Scientist: The target is an FCP1 homology domain-containing protein from Pseudomonadota, and its site combines charged loops with hydrophobic patches. Its sequence is: MHRSEIYVFLDFDGVTHPLREVEDFRCLPRIEAVLREFDECRVVITSDWRTLFSLRRLQTHFSDDIRERVIGTTPLLLPTHGADFYGLREAEARQWLAQRQAADAPWLAIDDAPGNWPTRARLLLTDFKCGFMDDDAERMRTVLRALRAGTHHEADDPSPRLAWGRPELAPGT

The starting design is an 82-residue minibinder: MSEKEKEKKRKKMIDIVDKIMKMGPDDDPDVYRGLKKAKTYLIANELTDSLLALLEVYYNTVTDEEMKELVEEMIEIAKEVV

This is the structural model for those sequences.
């Protein structure tokens, strides 16, 4: 019997390479090593790069054996005047899952921006200064094993509301 | 406004974003991420209310005064082309 797919929502900046540095994807091989251990994983790109480049172009960053597992990009939701950007990327990911009739599927986000993912239990938060490192790979394996086993719980602390997109929540306001 | 004038203003805003990114760290990475998102909208020619909304949120998040002045300049330019 084929294992159920696990969706990995993958950011680029601050994940595949450090934020504010050359965009050389130097951390991507480390992510790919974990993906090779979990062949039911499917990558869906959440990066802002998806507004500039086609899926085919974005796939060229990945190794030949991983490219076909990079199956899409999340839809672009465009906030308007007065909008709150908190949780926008999670909303885009959940819309992608719903469009695929997979709203209840196991998933993990890899991102350096906690304000993008209110459901903190599903977020693997990288250090934006480093990108995806060996410690992140071990955490990814742990979460993926739990998702595979159906034992991953979402009852952890909700993501704190961070200042990005929430000026009235910033300290001293 | 002509398309040529709009393109000049769009490129000016990209130049401002690049200047802010080179000024060195605000240790708040959300400041940098907001700028990268704005640059993405500008490159993609998404000159819409979403660009303004993003710049206004970003203006209210930024703490460095020189950066705030540059973002304010971008907002004023964006108002002319949105």

How do they meet?

Colleague: The binder's second helix runs from target L19, R20 and D112 to D48 and L52, while its third helix covers target L78 and F85. All structures and binding outcomes here are computed predictions, not measurements.

Scientist: Would the binder edits P29->G and T40->G hurt how it sticks to the target?

Colleague: Yes, they're predicted to hurt badly. In the second helix, P29 rests against target F128, and T40 against target D48, T51 and L52. With glycines there, the variant has no reliable placement. Glycine removes packing surface and can destabilize a helix, but neither edit can be singled out.

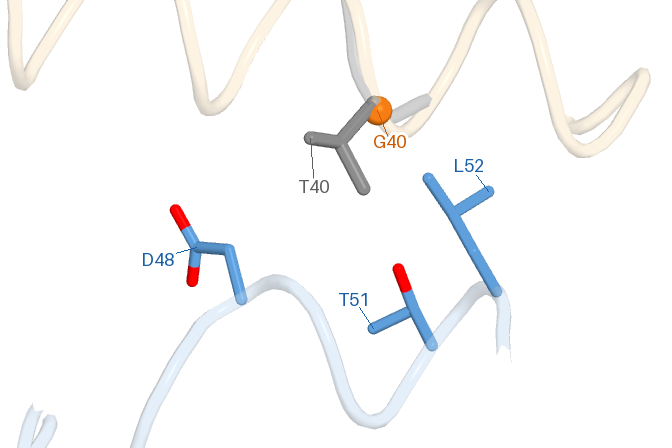
T40->G near target D48, T51 and L52, with the variant laid onto the earlier pose, the old side chain gray, the new orange and target residues blue. In every panel, a dashed line is a polar contact in that particular model; the text counts only contacts that most of the models share.

Scientist: What do D26->S and Y32->R do to binding?

Colleague: Predicted binding becomes much weaker than the start's. Binder D26, in a loop, makes a backbone hydrogen bond to target R20, and binder Y32 lies against target L19 and R20. The variant's position is uncertain. Removing a negative charge and adding a positive one beside that arginine may be unfavorable.

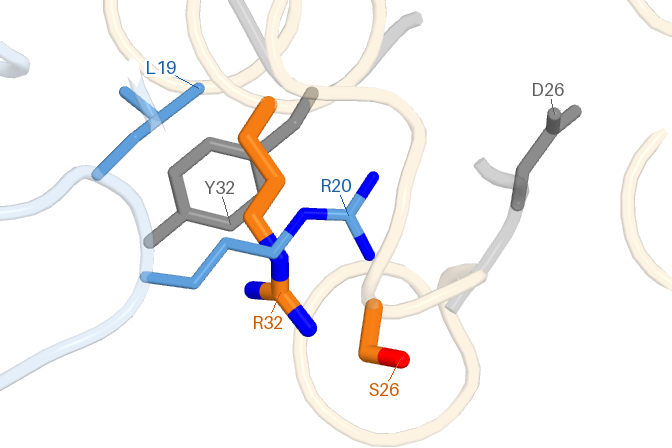
Y32->R and D26->S beside target L19 and R20, with the variant laid onto the earlier pose.

Scientist: With D26->G alone, is binding tightened or loosened?

Colleague: Greatly loosened, by the look of the prediction, with no convincing bound arrangement. Glycine can still make backbone hydrogen bonds, so aspartate may contribute through its charge or by shaping the loop beside target R20.

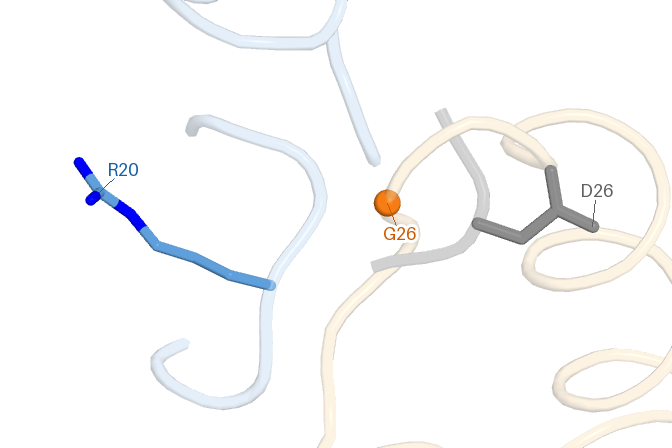
D26->G beside target R20.

Scientist: Would R33->I with A44->M hurt?

Colleague: Yes, a large loss is expected. Binder R33 lies against target L19, D112 and A113, gripping D112 through a salt bridge and a hydrogen bond to its backbone. Binder A44, further along the helix, only grazes target T51 and L52. The variant cannot be placed reliably. Isoleucine can make neither polar interaction, a plausible cause, though methionine's bulk may contribute.

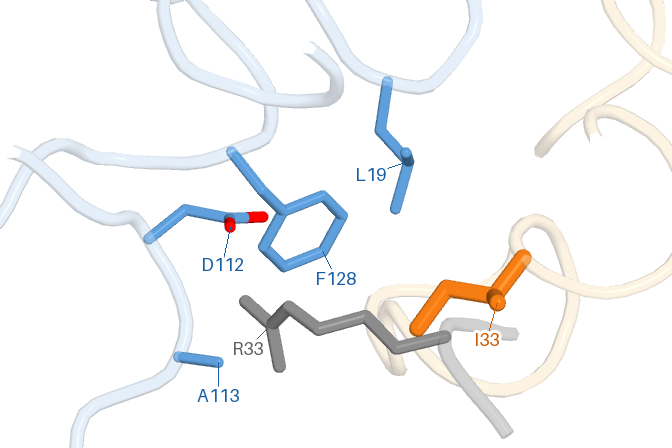
R33->I among target L19, D112, A113 and F128.

Scientist: What consequence does Y32->D have?

Colleague: Predicted binding becomes much stronger, and this variant is now the current lead. The ring's packing against target L19 and R20 gives way to a salt bridge with R20. Binder K36 also gains contact with target L19, and binder D49 and A53 with target T80. The benefit may come from both the charge pairing and that added packing.

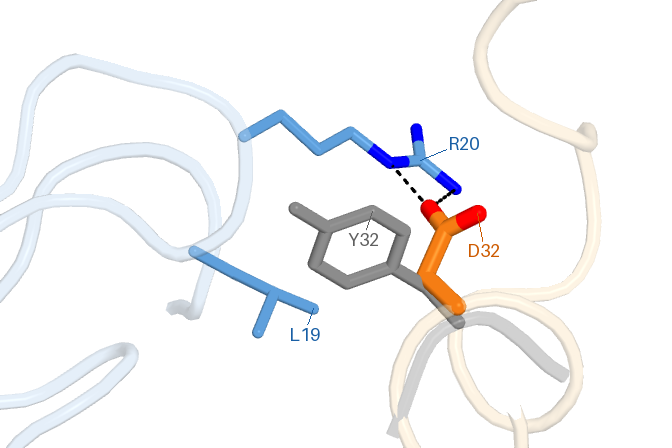
Y32->D beside target L19 and R20.

Scientist: On that lead, do Y41->L and L54->I tighten or loosen binding?

Colleague: They loosen it sharply in the prediction, leaving no dependable pose. Binder Y41, in the second helix, meets target L78, and binder L54, in the third, meets target F85. Both replacements are hydrophobic, so reach and shape probably matter at one or both positions.

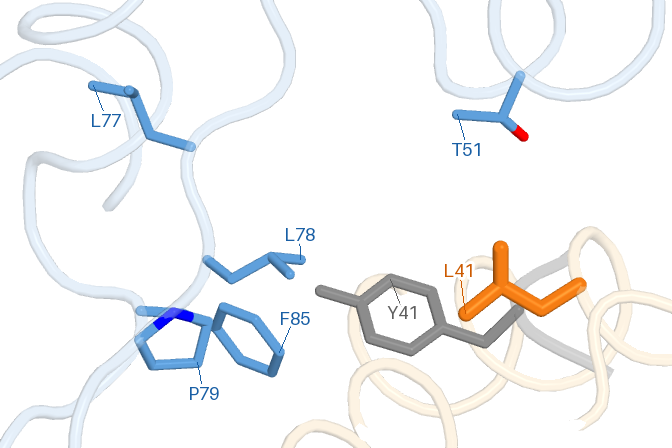
Y41->L near target T51, L78, P79 and F85.

Scientist: Would R33->K hurt the binder's hold?

Colleague: Yes, it's predicted to hurt severely, and no clear binding mode emerges. Lysine keeps the charge but lacks arginine's flat, branched guanidinium group. That group probably lets binder R33 engage the side chain and backbone of target D112 together.

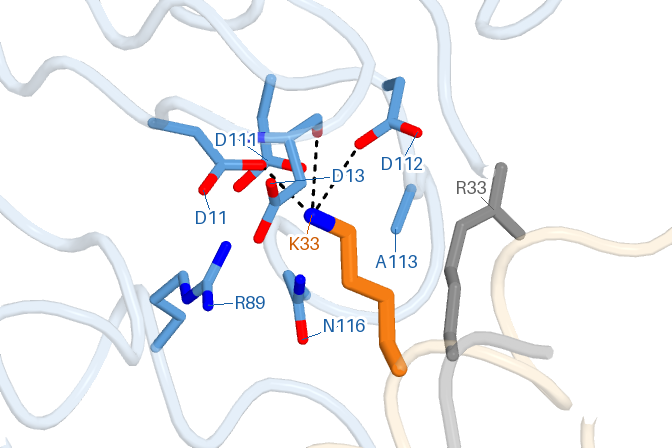
R33->K near target D13, D111, D112 and A113.

Scientist: How does I43->M affect binding?

Colleague: Computed binding becomes far weaker. Binder I43, late in the second helix, sits against target L52, whereas the methionine variant has no trustworthy placement. A compact, branched side chain may fit that leucine better than a long, flexible one.

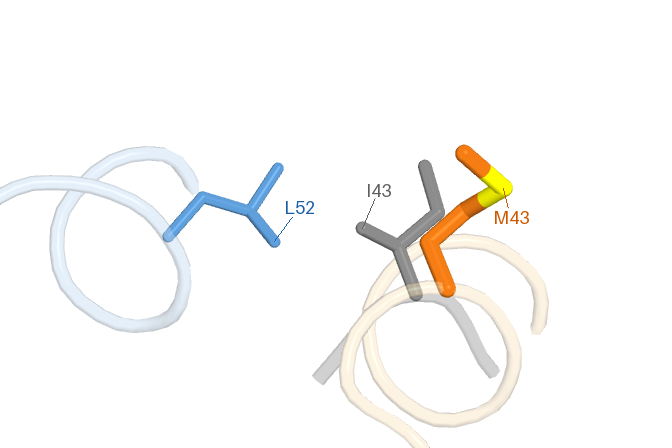
I43->M beside target L52.

Scientist: With D27->L, is binding tighter or looser?

Colleague: Much looser, according to the prediction, and the pose is unresolved. Binder D27 is a loop residue that only brushes target R20, so its contacts don't explain a loss this large.

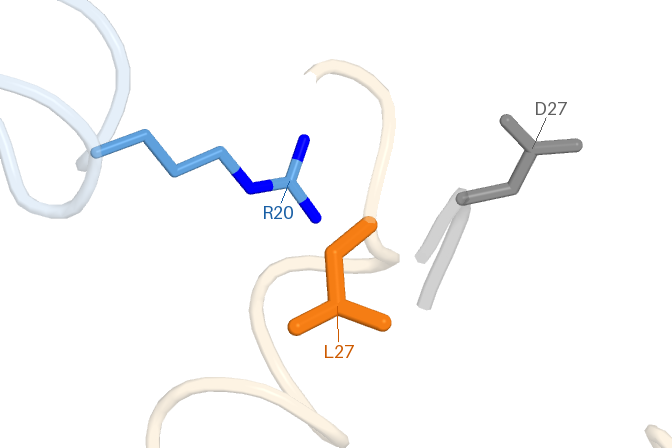
D27->L near target R20, with the variant laid onto the earlier pose.

Scientist: Would T40->Y together with A44->L do harm?

Colleague: Yes, considerable harm is predicted. Binder T40 nestles against target D48, T51 and L52, with binder A44 at that patch's edge. Enlarging both may crowd the helix off the surface, though there is no reliable pose to confirm it.

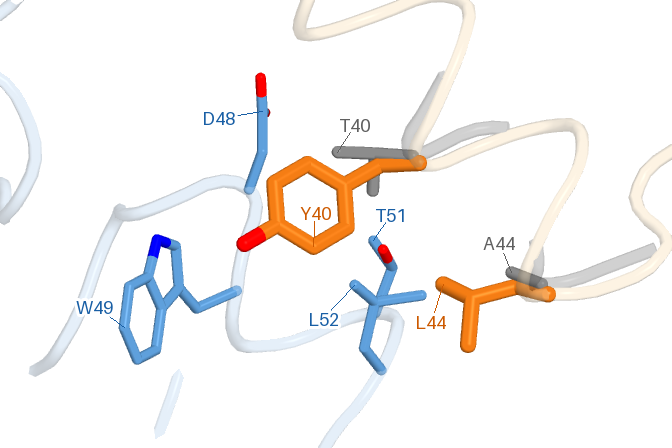
T40->Y and A44->L near target D48, W49, T51 and L52, with the variant laid onto the earlier pose.

Scientist: What follows from T40->I?

Colleague: Modelled binding becomes much weaker. The binder adopts a different pose, with isoleucine touching target D48 and W49 and no longer T51 or L52. Isoleucine branches like threonine but is larger and lacks the hydroxyl, which may suit this partly polar patch poorly.

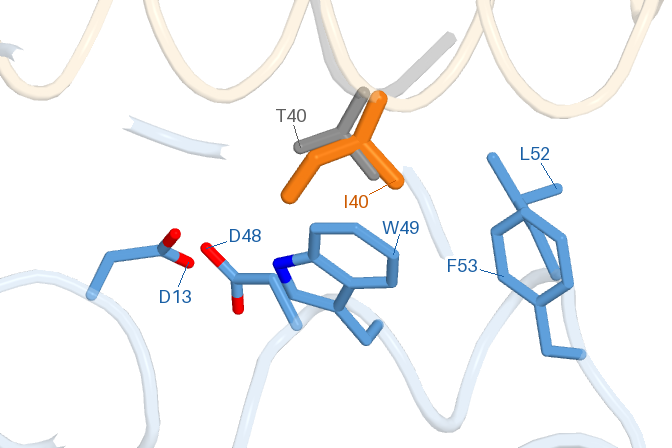
T40->I near target D48, W49 and L52, with the old binder laid onto the new pose.

Scientist: Does T40->Y by itself tighten or loosen binding?

Colleague: It's expected to loosen it greatly, even with binder A44 unchanged. Threonine's fit against target D48, T51 and L52 gives way to an uncertain placement. Alongside the isoleucine result, this suggests there is little spare room.

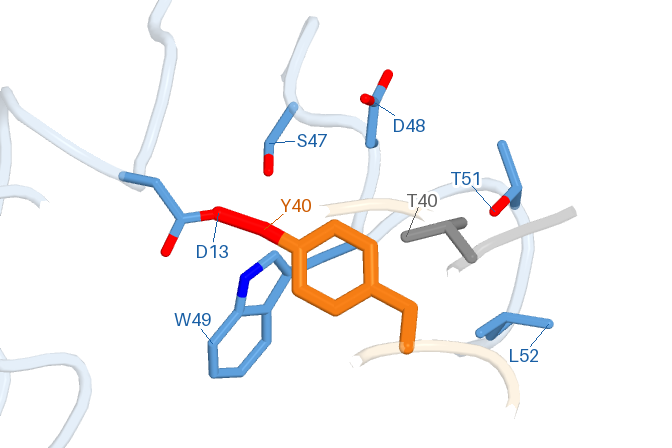
T40->Y among target D48, W49, T51 and L52.

Scientist: Would D30->Q hurt?

Colleague: Yes, it's predicted to hurt a great deal. Binder D30, early in the second helix, touches target W164 in the starting design but has no consistent partner in the current lead. Glutamine reaches target F85, in a changed pose. The contacts leave the loss unexplained, but a new contact evidently needn't mean a better interface.

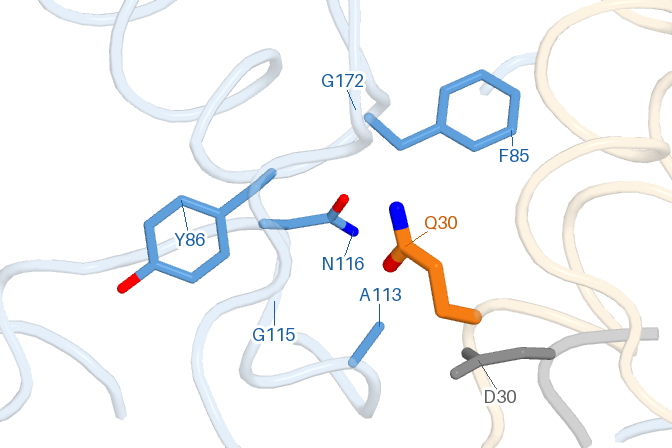
D30->Q near target F85, Y86 and A113.

Scientist: What consequence do D32->Y and E46->L have?

Colleague: Predicted binding becomes stronger, and both edits enter the current lead. Restoring tyrosine exchanges the salt bridge to target R20 for packing against L19 and R20, while binder K36 loses its contact with target L19. At binder loop position 46, glutamate skims target L78, and leucine lightly touches target T51, L76 and L78.

Since aspartate beats tyrosine in the earlier single edit, E46->L plausibly supplies the gain, perhaps by removing a charge from largely hydrophobic surroundings. Its contacts are faint, though, and the edits may depend on each other.

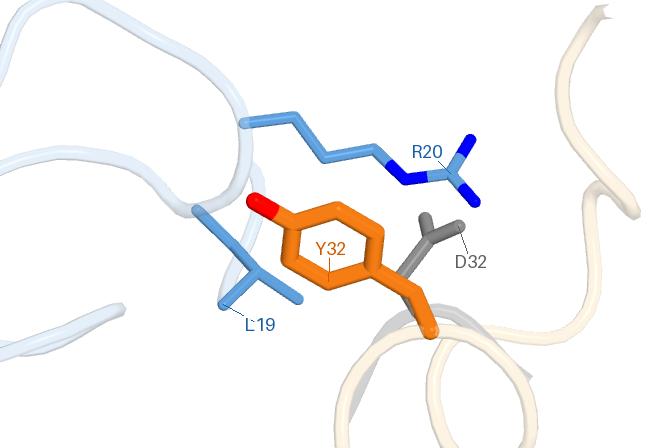
D32->Y beside target L19 and R20.

Scientist: With G24->V and D49->P, is binding tightened or loosened?

Colleague: Tightened, by the look of the prediction, so both carry forward. Binder G24, in a loop, has no stable target contact, whereas V24 makes a backbone hydrogen bond to target R20. Binder M21 gains one too, and binder D26 trades its backbone bond for a salt bridge with that arginine. In the third helix, proline only grazes target T80, against which aspartate packs. Valine and proline both restrict the backbone and may favor the bound shape, but their contributions can't be separated.

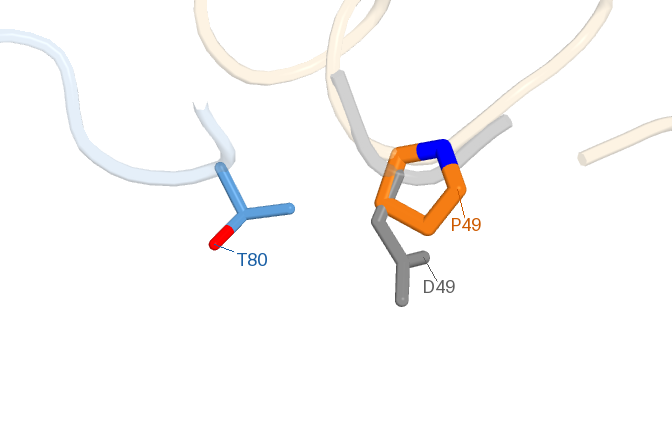
D49->P beside target T80.

Scientist: Which design is best overall?

Colleague: That last variant, which is predicted to bind far better than the start. It carries G24->V, E46->L and D49->P, with tyrosine back at position 32: MSEKEKEKKRKKMIDIVDKIMKMVPDDDPDVYRGLKKAKTYLIANLLTPSLLALLEVYYNTVTDEEMKELVEEMIEIAKEVV

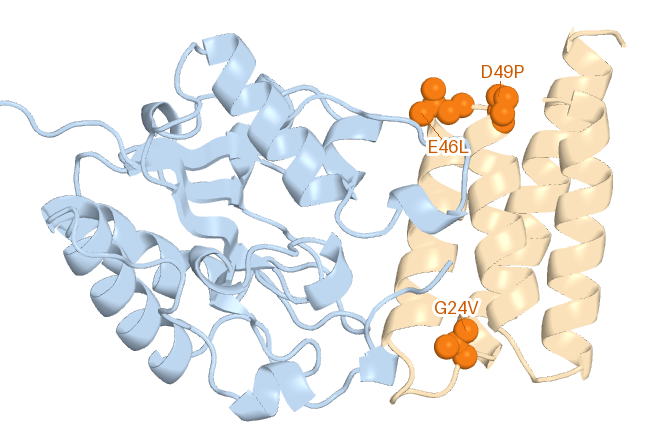
The final complex, with the target pale blue, the binder pale orange and side chains differing from the start as orange spheres.

Scientist: So what does this target want from a binder?

Colleague: The predictions favor a second helix with arginine at 33 for target D112, small, polar threonine at 40 for target D48, T51 and L52, and branched isoleucine at 43 for target L52. Binder K36 pairs with target D13 and E23, and binder K37 with target D48, though no edit tests them. Binder P29, Y41 and L54 supply hydrophobic packing against target F128, L78 and F85, respectively.

Around target R20, they favor a binder loop offering backbone hydrogen bonds and aspartates at 26 and 27, with either tyrosine or aspartate nearby at 32. Binder V24, L46 and P49 are favored in the combinations tried. The predictions argue against extra bulk at 40, glycine at 26, glutamine at 30, and assuming that similar side chains, such as lysine at 33 or methionine at 43, will do the same job.